How does a small protein grip a surface where greasy patches lie among charged side chains? This site, on a DUF4139 domain-containing protein from the PVC group of bacteria, combines both with exposed strand backbone. The starting binder meets it with two helices and two strands.

Target: MLKVYRNAGDAGHLSYTGQSSFKYVPVDEDVELNLGAVANVVVEPKLMNFKSENYRFDTRGNVSGWDEIRTFSIEVRNTREIPVEVEIQRNFKTQYWDITRAGNSGTFEKVDLDTVKFTLTLEAGSIRKFEYTLRTYQGVRQENWRGN

Starting binder: NILEKLYEQLEKDYQELLKEAEAYVKKIGKPELLDEAFKSPLKFYERQRKSMLEEGENYKIIIRDKNGVIAIF

Backbone model:
Amino acid sequence: MLKVYRNAGDAGHLSYTGQSSFKYVPVDEDVELNLGAVANVVVEPKLMNFKSENYRFDTRGNVSGWDEIRTFSIEVRNTREIPVEVEIQRNFKTQYWDITRAGNSGTFEKVDLDTVKFTLTLEAGSIRKFEYTLRTYQGVRQENWRGN
Amino acid sequence: NILEKLYEQLEKDYQELLKEAEAYVKKIGKPELLDEAFKSPLKFYERQRKSMLEEGENYKIIIRDKNGVIAIF
């Protein structure tokens, strides 16, 4: 996914050290990330949609503000014979964001101005999938952010 | 397939941006900026196309079982 995205491979999924343990492009070229696979537990976030809206213009006609809306899907698979708890912490590049969730995303916490955490418990041999939609406020649109 | 849908949405966003830019320059009474207004949306679209998949996905993952932490990514 990060490799499928073809952007210098940084897409955040690449581990807390800033690089994925997978060095090569995923086989099927989907826009998905494999953020972790250990002892039969896999976490795969994927960008599903991207949209820009709420344009603002300056006196020269340039875009001075906008919103970016990204929808992510996160699939978590536990093929171990016992339950696991999976914490998924996501850091954003801005404090000006809103988030909505769909599906069973477990426990959700805002852990810092720019960071959220999902905590899921997966039974042995189970798969969970959820989505979240992130709106980020860019440029002068940040003046319209109401906080979270 | 998802990648194609992402680029299709970017094209839709660009078309909407063009409409809004035109409306804006007319609203402020500067229709002579129409040519310049179209250049700016195109440059913005090109930036968005490059950056759509870049960074914005920083994850830290901790996996635990009954015996404690088994992985951190």

Every structure here is modelled, and every verdict on binding comes from computation rather than measurement. Each variant is built on the incumbent, the best design so far, and compared with it. Residues are the binder's unless marked as the target's.

## Helices and first strand

Q: What do D13E, F44M, Y59R and K60Q do together? Helical D13 and F44 touch target K51/S52 and Y55/V63/W66, respectively. In strand 1, Y59 nestles against target P45, I74, I88 and R90, and K60 pairs with target Q89's backbone.

A: The set is predicted to be tolerated, and the incumbent stays. In a shifted pose, R59 trades tyrosine's contacts for target Q89, N91 and T115, while M44 loses target V63. Gains may offset losses.

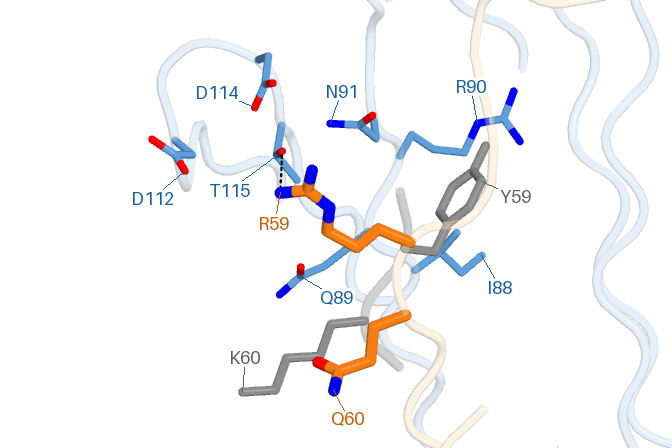
Y59R and K60Q near target Q89, N91 and T115, with old side chains gray, new ones orange and target residues blue. Here and below, any dashes link polar atoms that lie close in one sampled model; the text follows the consensus of the predictions, so the two can differ.

## Proline and acids

Q: How about D13P, E57V, Y59D and I72E? D13 hydrogen-bonds to target S52, loop residue E57 grazes the target, Y59 fills its largely hydrophobic niche, and I72 in strand 2 has no steady partner.

A: Predicted affinity falls sharply. P13 loses the hydrogen bond, and D59 keeps only target R90, through a salt bridge. Proline may also distort helix 1, but no substitution is isolated.

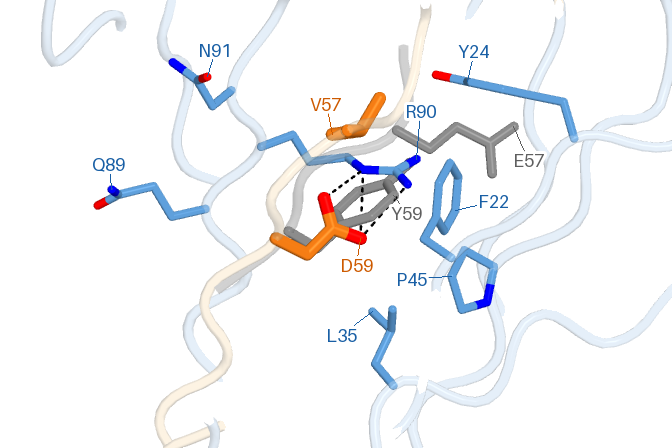
Y59D and E57V near target F22, P45 and R90.

## Where helix 2 ends

Q: What happens with S51K and G56S? S51 in helix 2 just brushes target R70, and G56 in the following loop brushes target R90.

A: The variant ranks higher and becomes the incumbent. K51 lies against target F50 and forms a salt bridge with target E68, despite nearby positive charge. The pose shifts, letting E55 pair with target R70. S56 has no steady contact, so lysine is the likelier contributor, though untested alone.

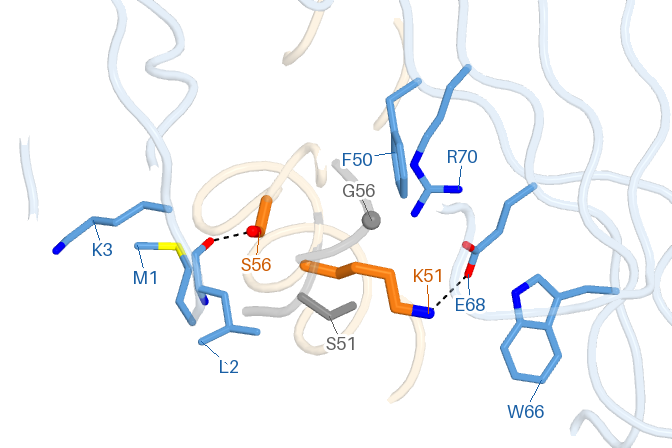
S51K and G56S near target F50, E68 and R70.

## Leucine 10

Q: L10 in helix 1 rests on target F50. What does L10R do?

A: It is predicted to be severely damaging. R10 finds no stable partner, and as the pose shifts, F44 loses target Y55 and V63. The aromatic ring probably needs a nonpolar neighbour here.

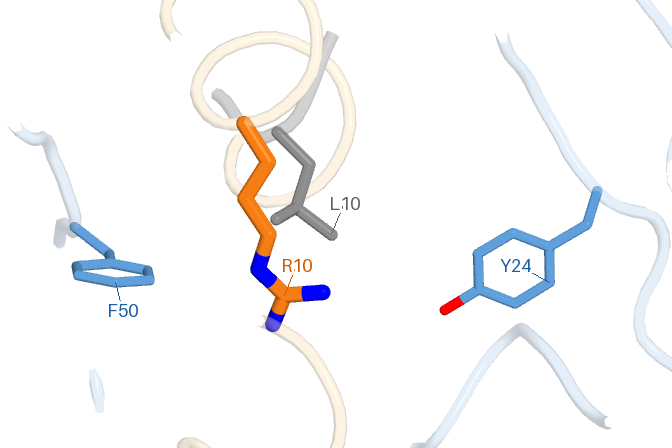
L10R near target Y24 and F50, with the old binder laid onto the new pose.

## From helix to tail

Q: What follows from D13E, S56D, A71G and F73K? D13 holds target K51 and S52. In the incumbent, S56 and A71 lack steady contacts, and F73 in strand 2 skims target L35.

A: This variant ranks far lower. E13 loses the hydrogen bond to target S52, and the others contribute almost no contact. Since D13E was tolerated in another combination, it cannot simply take the blame.

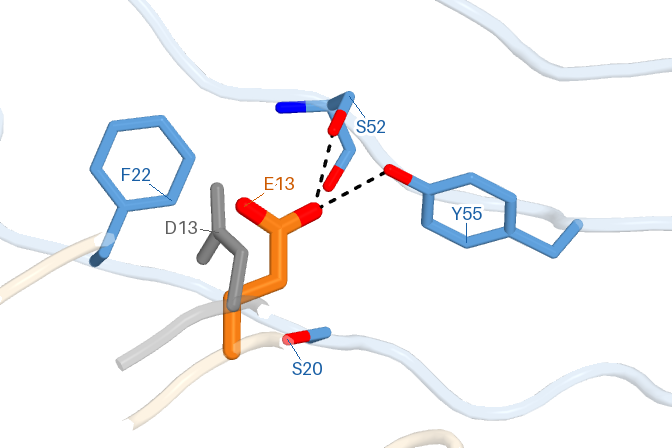
D13E near target S52 and Y55, with the old binder laid onto the new pose.

## Shorter side chains

Q: How do Y24L and E55D fare? Y24 in helix 1 covers target F57, D58 and G61, hydrogen-bonding to that D58's backbone. E55 makes a salt bridge with target R70.

A: The pair is expected to reduce affinity greatly. L24 retains only target F57, while D55 pairs with both target R70 and R90. Losing tyrosine's reach and hydroxyl may outweigh the extra bridge.

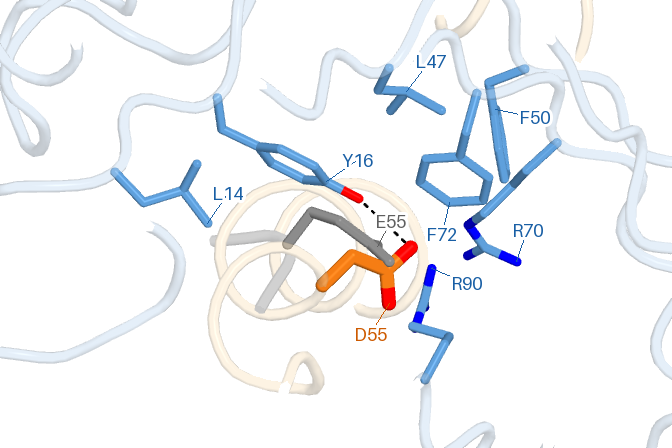
E55D near target Y16, R70 and R90.

## Glutamine 48 and the loop

Q: What about Q48E with E57M? Q48 in helix 2 hydrogen-bonds to target S52 and E68, and E57 now leans on target F72 and R90.

A: Predicted affinity drops steeply. E48 loses both bonds and sits near target E68, a plausible source of repulsion. M57 also gives up its predecessor's contacts, so either could be responsible.

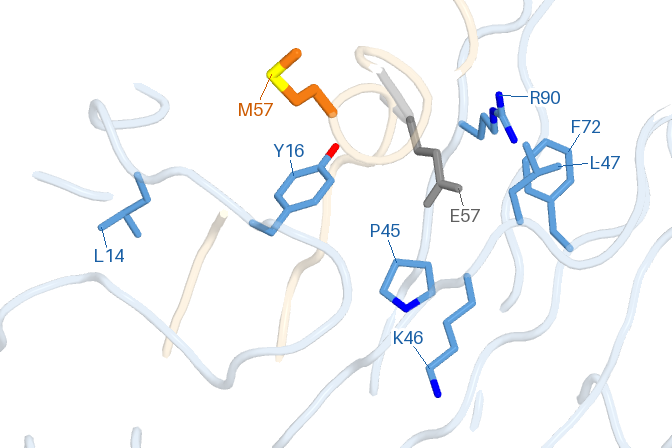
E57M near target Y16, F72 and R90.

## Rearranging charges

Q: What comes of K51N, E55Q, D65E and F73E? K51, E55 and loop residue D65 form salt bridges with target E68, R70 and R80, respectively. F73 makes only glancing contact.

A: The variant ranks lower. E65 preserves its bridge, but neutral N51 and Q55 cannot, and E73 has no steady partner. The lost charge pairs are a likely cause.

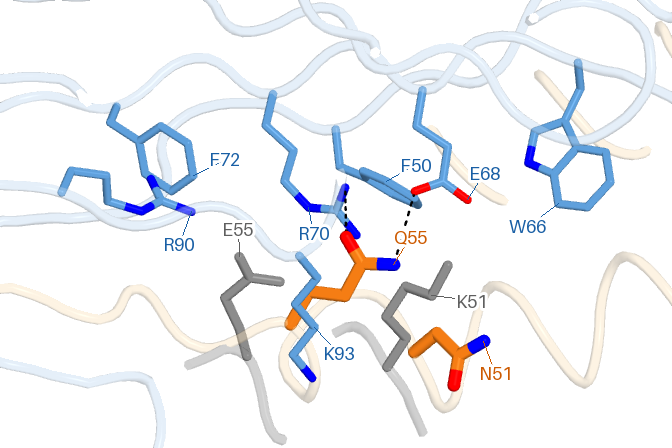
E55Q and K51N near target F50, E68 and R70.

## Aspartate 13

Q: D13 sits against target K51 and S52, bonding to the latter's backbone. What does D13S do alone?

A: It is expected to reduce affinity. S13 keeps that bond and adds one to target Y55, but loses the packing. Serine may be too small, and it offers no negative charge beside the target's lysine.

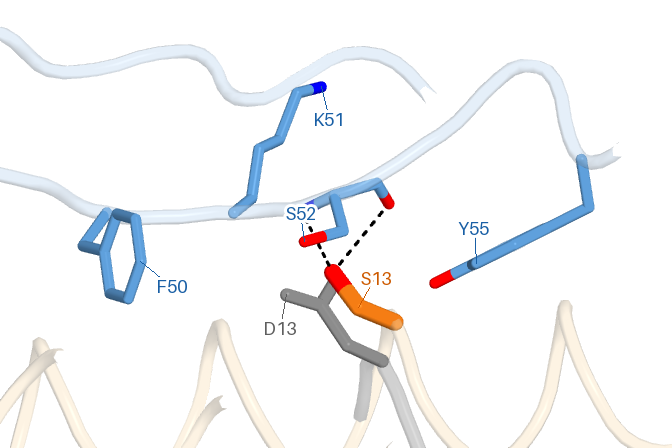
D13S near target K51, S52 and Y55.

## Positions 17 and 62

Q: What is the effect of L17D and I62L? L17 in helix 1 fits among target Y55, F57 and V63, while I62 in strand 1 pairs with target E87's backbone.

A: The combination ranks much lower. No reliable pose emerges, so new contacts cannot be read. Placing an acid in a hydrophobic patch is the main suspect.

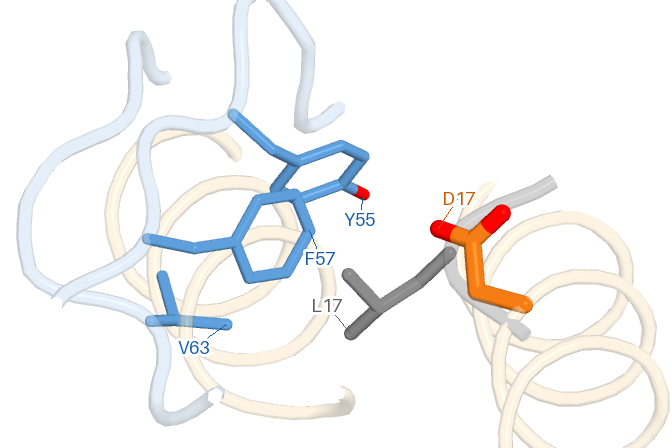
L17D near target Y55, F57 and V63, with the variant laid onto the earlier design's pose.

## Glutamate at 17

Q: How does L17E alone fare at that same patch?

A: Predicted affinity again plunges, and the pose remains uncertain. One substitution suffices, probably because the longer acid still cannot replace leucine's nonpolar packing.

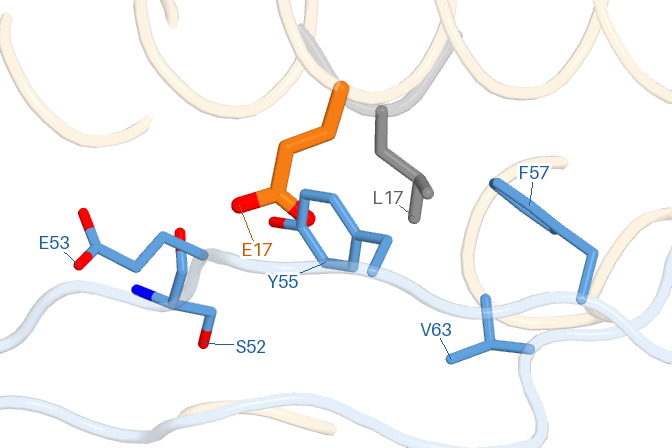
L17E near target Y55, F57 and V63, with the variant laid onto the earlier design's pose.

## Isoleucine 61

Q: I61 in strand 1 touches target V43. What happens with I61D?

A: Its rank is essentially unchanged, so the incumbent stays. D61 forms a salt bridge with target R90, but in a different pose. This therefore doesn't show that the original arrangement accepts an acid.

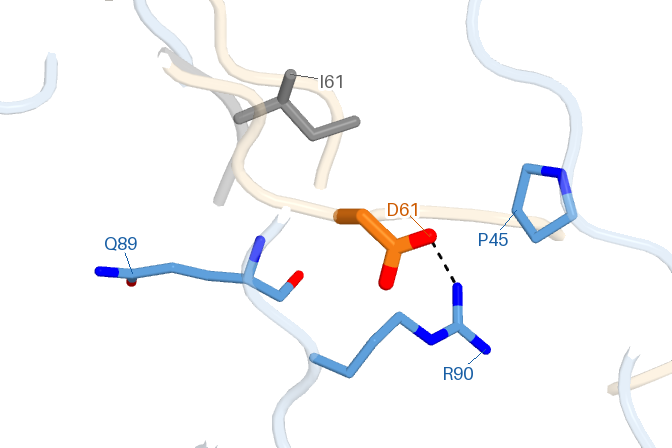
I61D near target P45, Q89 and R90, with the old binder laid onto the new pose.

## Glutamate 57

Q: E57, just before strand 1, contacts target F72 and R90. What does E57P do?

A: Predicted affinity rises, giving a new incumbent. P57 keeps both contacts and adds target L33, although K51 loses target F50. The compact ring may suit this surface and stiffen the loop, something the earlier valine and methionine could not do in the same way.

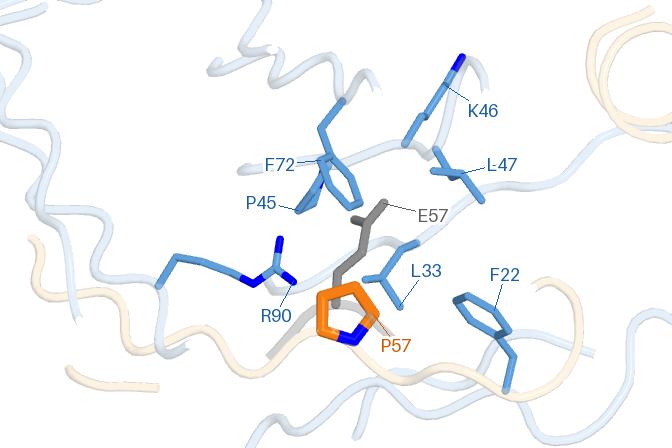
E57P near target L33, F72 and R90.

## Valine at 17

Q: What if L17V changes the leucine that spans target Y55, F57 and V63?

A: This is predicted to be highly damaging. V17 reaches only target Y55, and other helix 1 contacts disappear. Taken with the acids, this suggests that the position needs both hydrophobicity and reach.

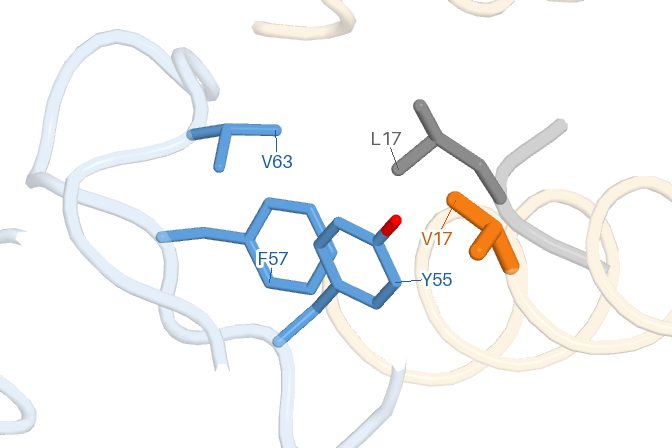
L17V near target Y55, F57 and V63.

## Helix 2 and both strands

Q: What do L33Y, P41A, K60L and F73I bring? In helix 2, L33 touches target R60 and P41 has no steady partner. K60 pairs with target Q89, and F73 now rests on target G36 and V38.

A: Together they are expected to enhance affinity, and the variant becomes the incumbent. Y33 adds target T59 and hydrogen-bonds to target R60, which also gains a salt bridge from E36. L60 keeps the backbone pairing, and I73 moves to target L2. A41 makes no steady contact but may favor the helix. None can be credited individually.

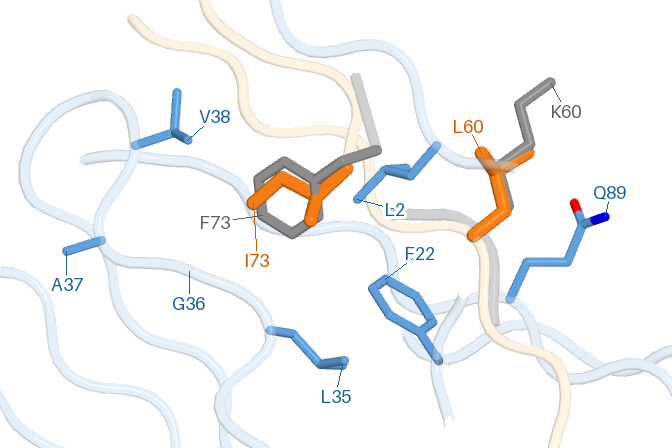
F73I and K60L near target L2, V38 and Q89.

## Two aliphatic swaps

Q: What do I62L and I73V change? I62 pairs with target E87, and I73 touches target L2.

A: Predicted affinity holds steady, and the incumbent remains. L62 preserves the backbone bond, which needs no particular side chain, and V73 contacts target V4 instead.

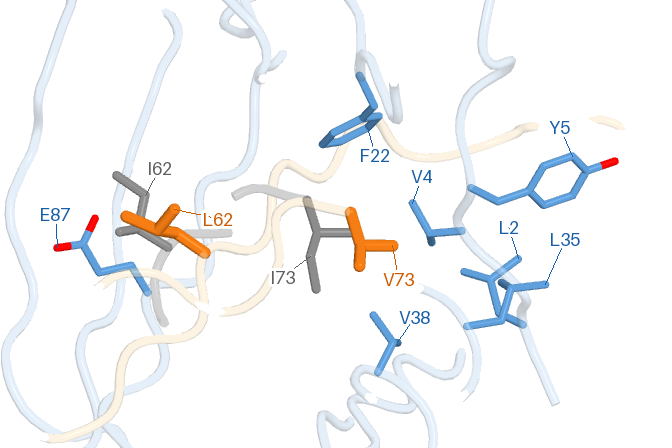
I73V and I62L near target L2, V4 and E87.

## What the target wants

The best design carries S51K, G56S, E57P, L33Y, P41A, K60L and F73I. It ranks far higher than the start, with a confidently modelled interface.

Final binder: NILEKLYEQLEKDYQELLKEAEAYVKKIGKPEYLDEAFKSALKFYERQRKKMLEESPNYLIIIRDKNGVIAII

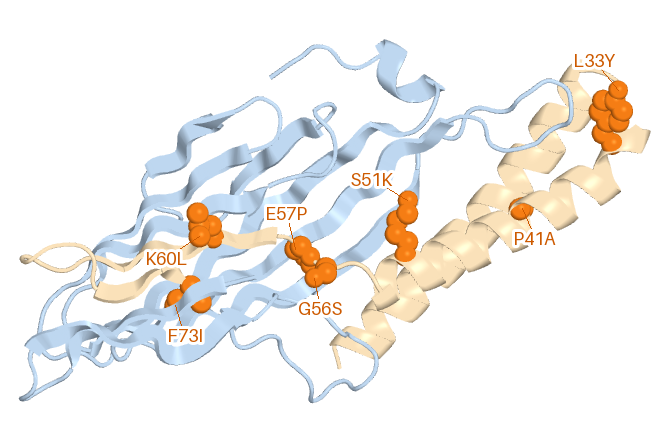
The final complex, with the target pale blue, the binder pale orange and side chains that differ from the start as orange spheres.

The predictions favor nonpolar anchors in helix 1: leucine at 10 against target F50, and leucine at 17 among target Y55, F57 and V63. They prefer aspartate to serine at 13, and proline to glutamate at 57. Strand 1 pairs through its backbone with target E85, E87, Q89 and N91, and accepts some side-chain variety at 60 and 62.

Evidence from combined substitutions also favors hydrogen-bonding tyrosines at 24 and 33, neutral glutamine at 48, and lysine at 51 and glutamate at 55 opposite target E68 and R70. The changes to avoid, by these predictions, are arginine at 10, an acid or the shorter valine at 17 and, less certainly, an acid facing target E68.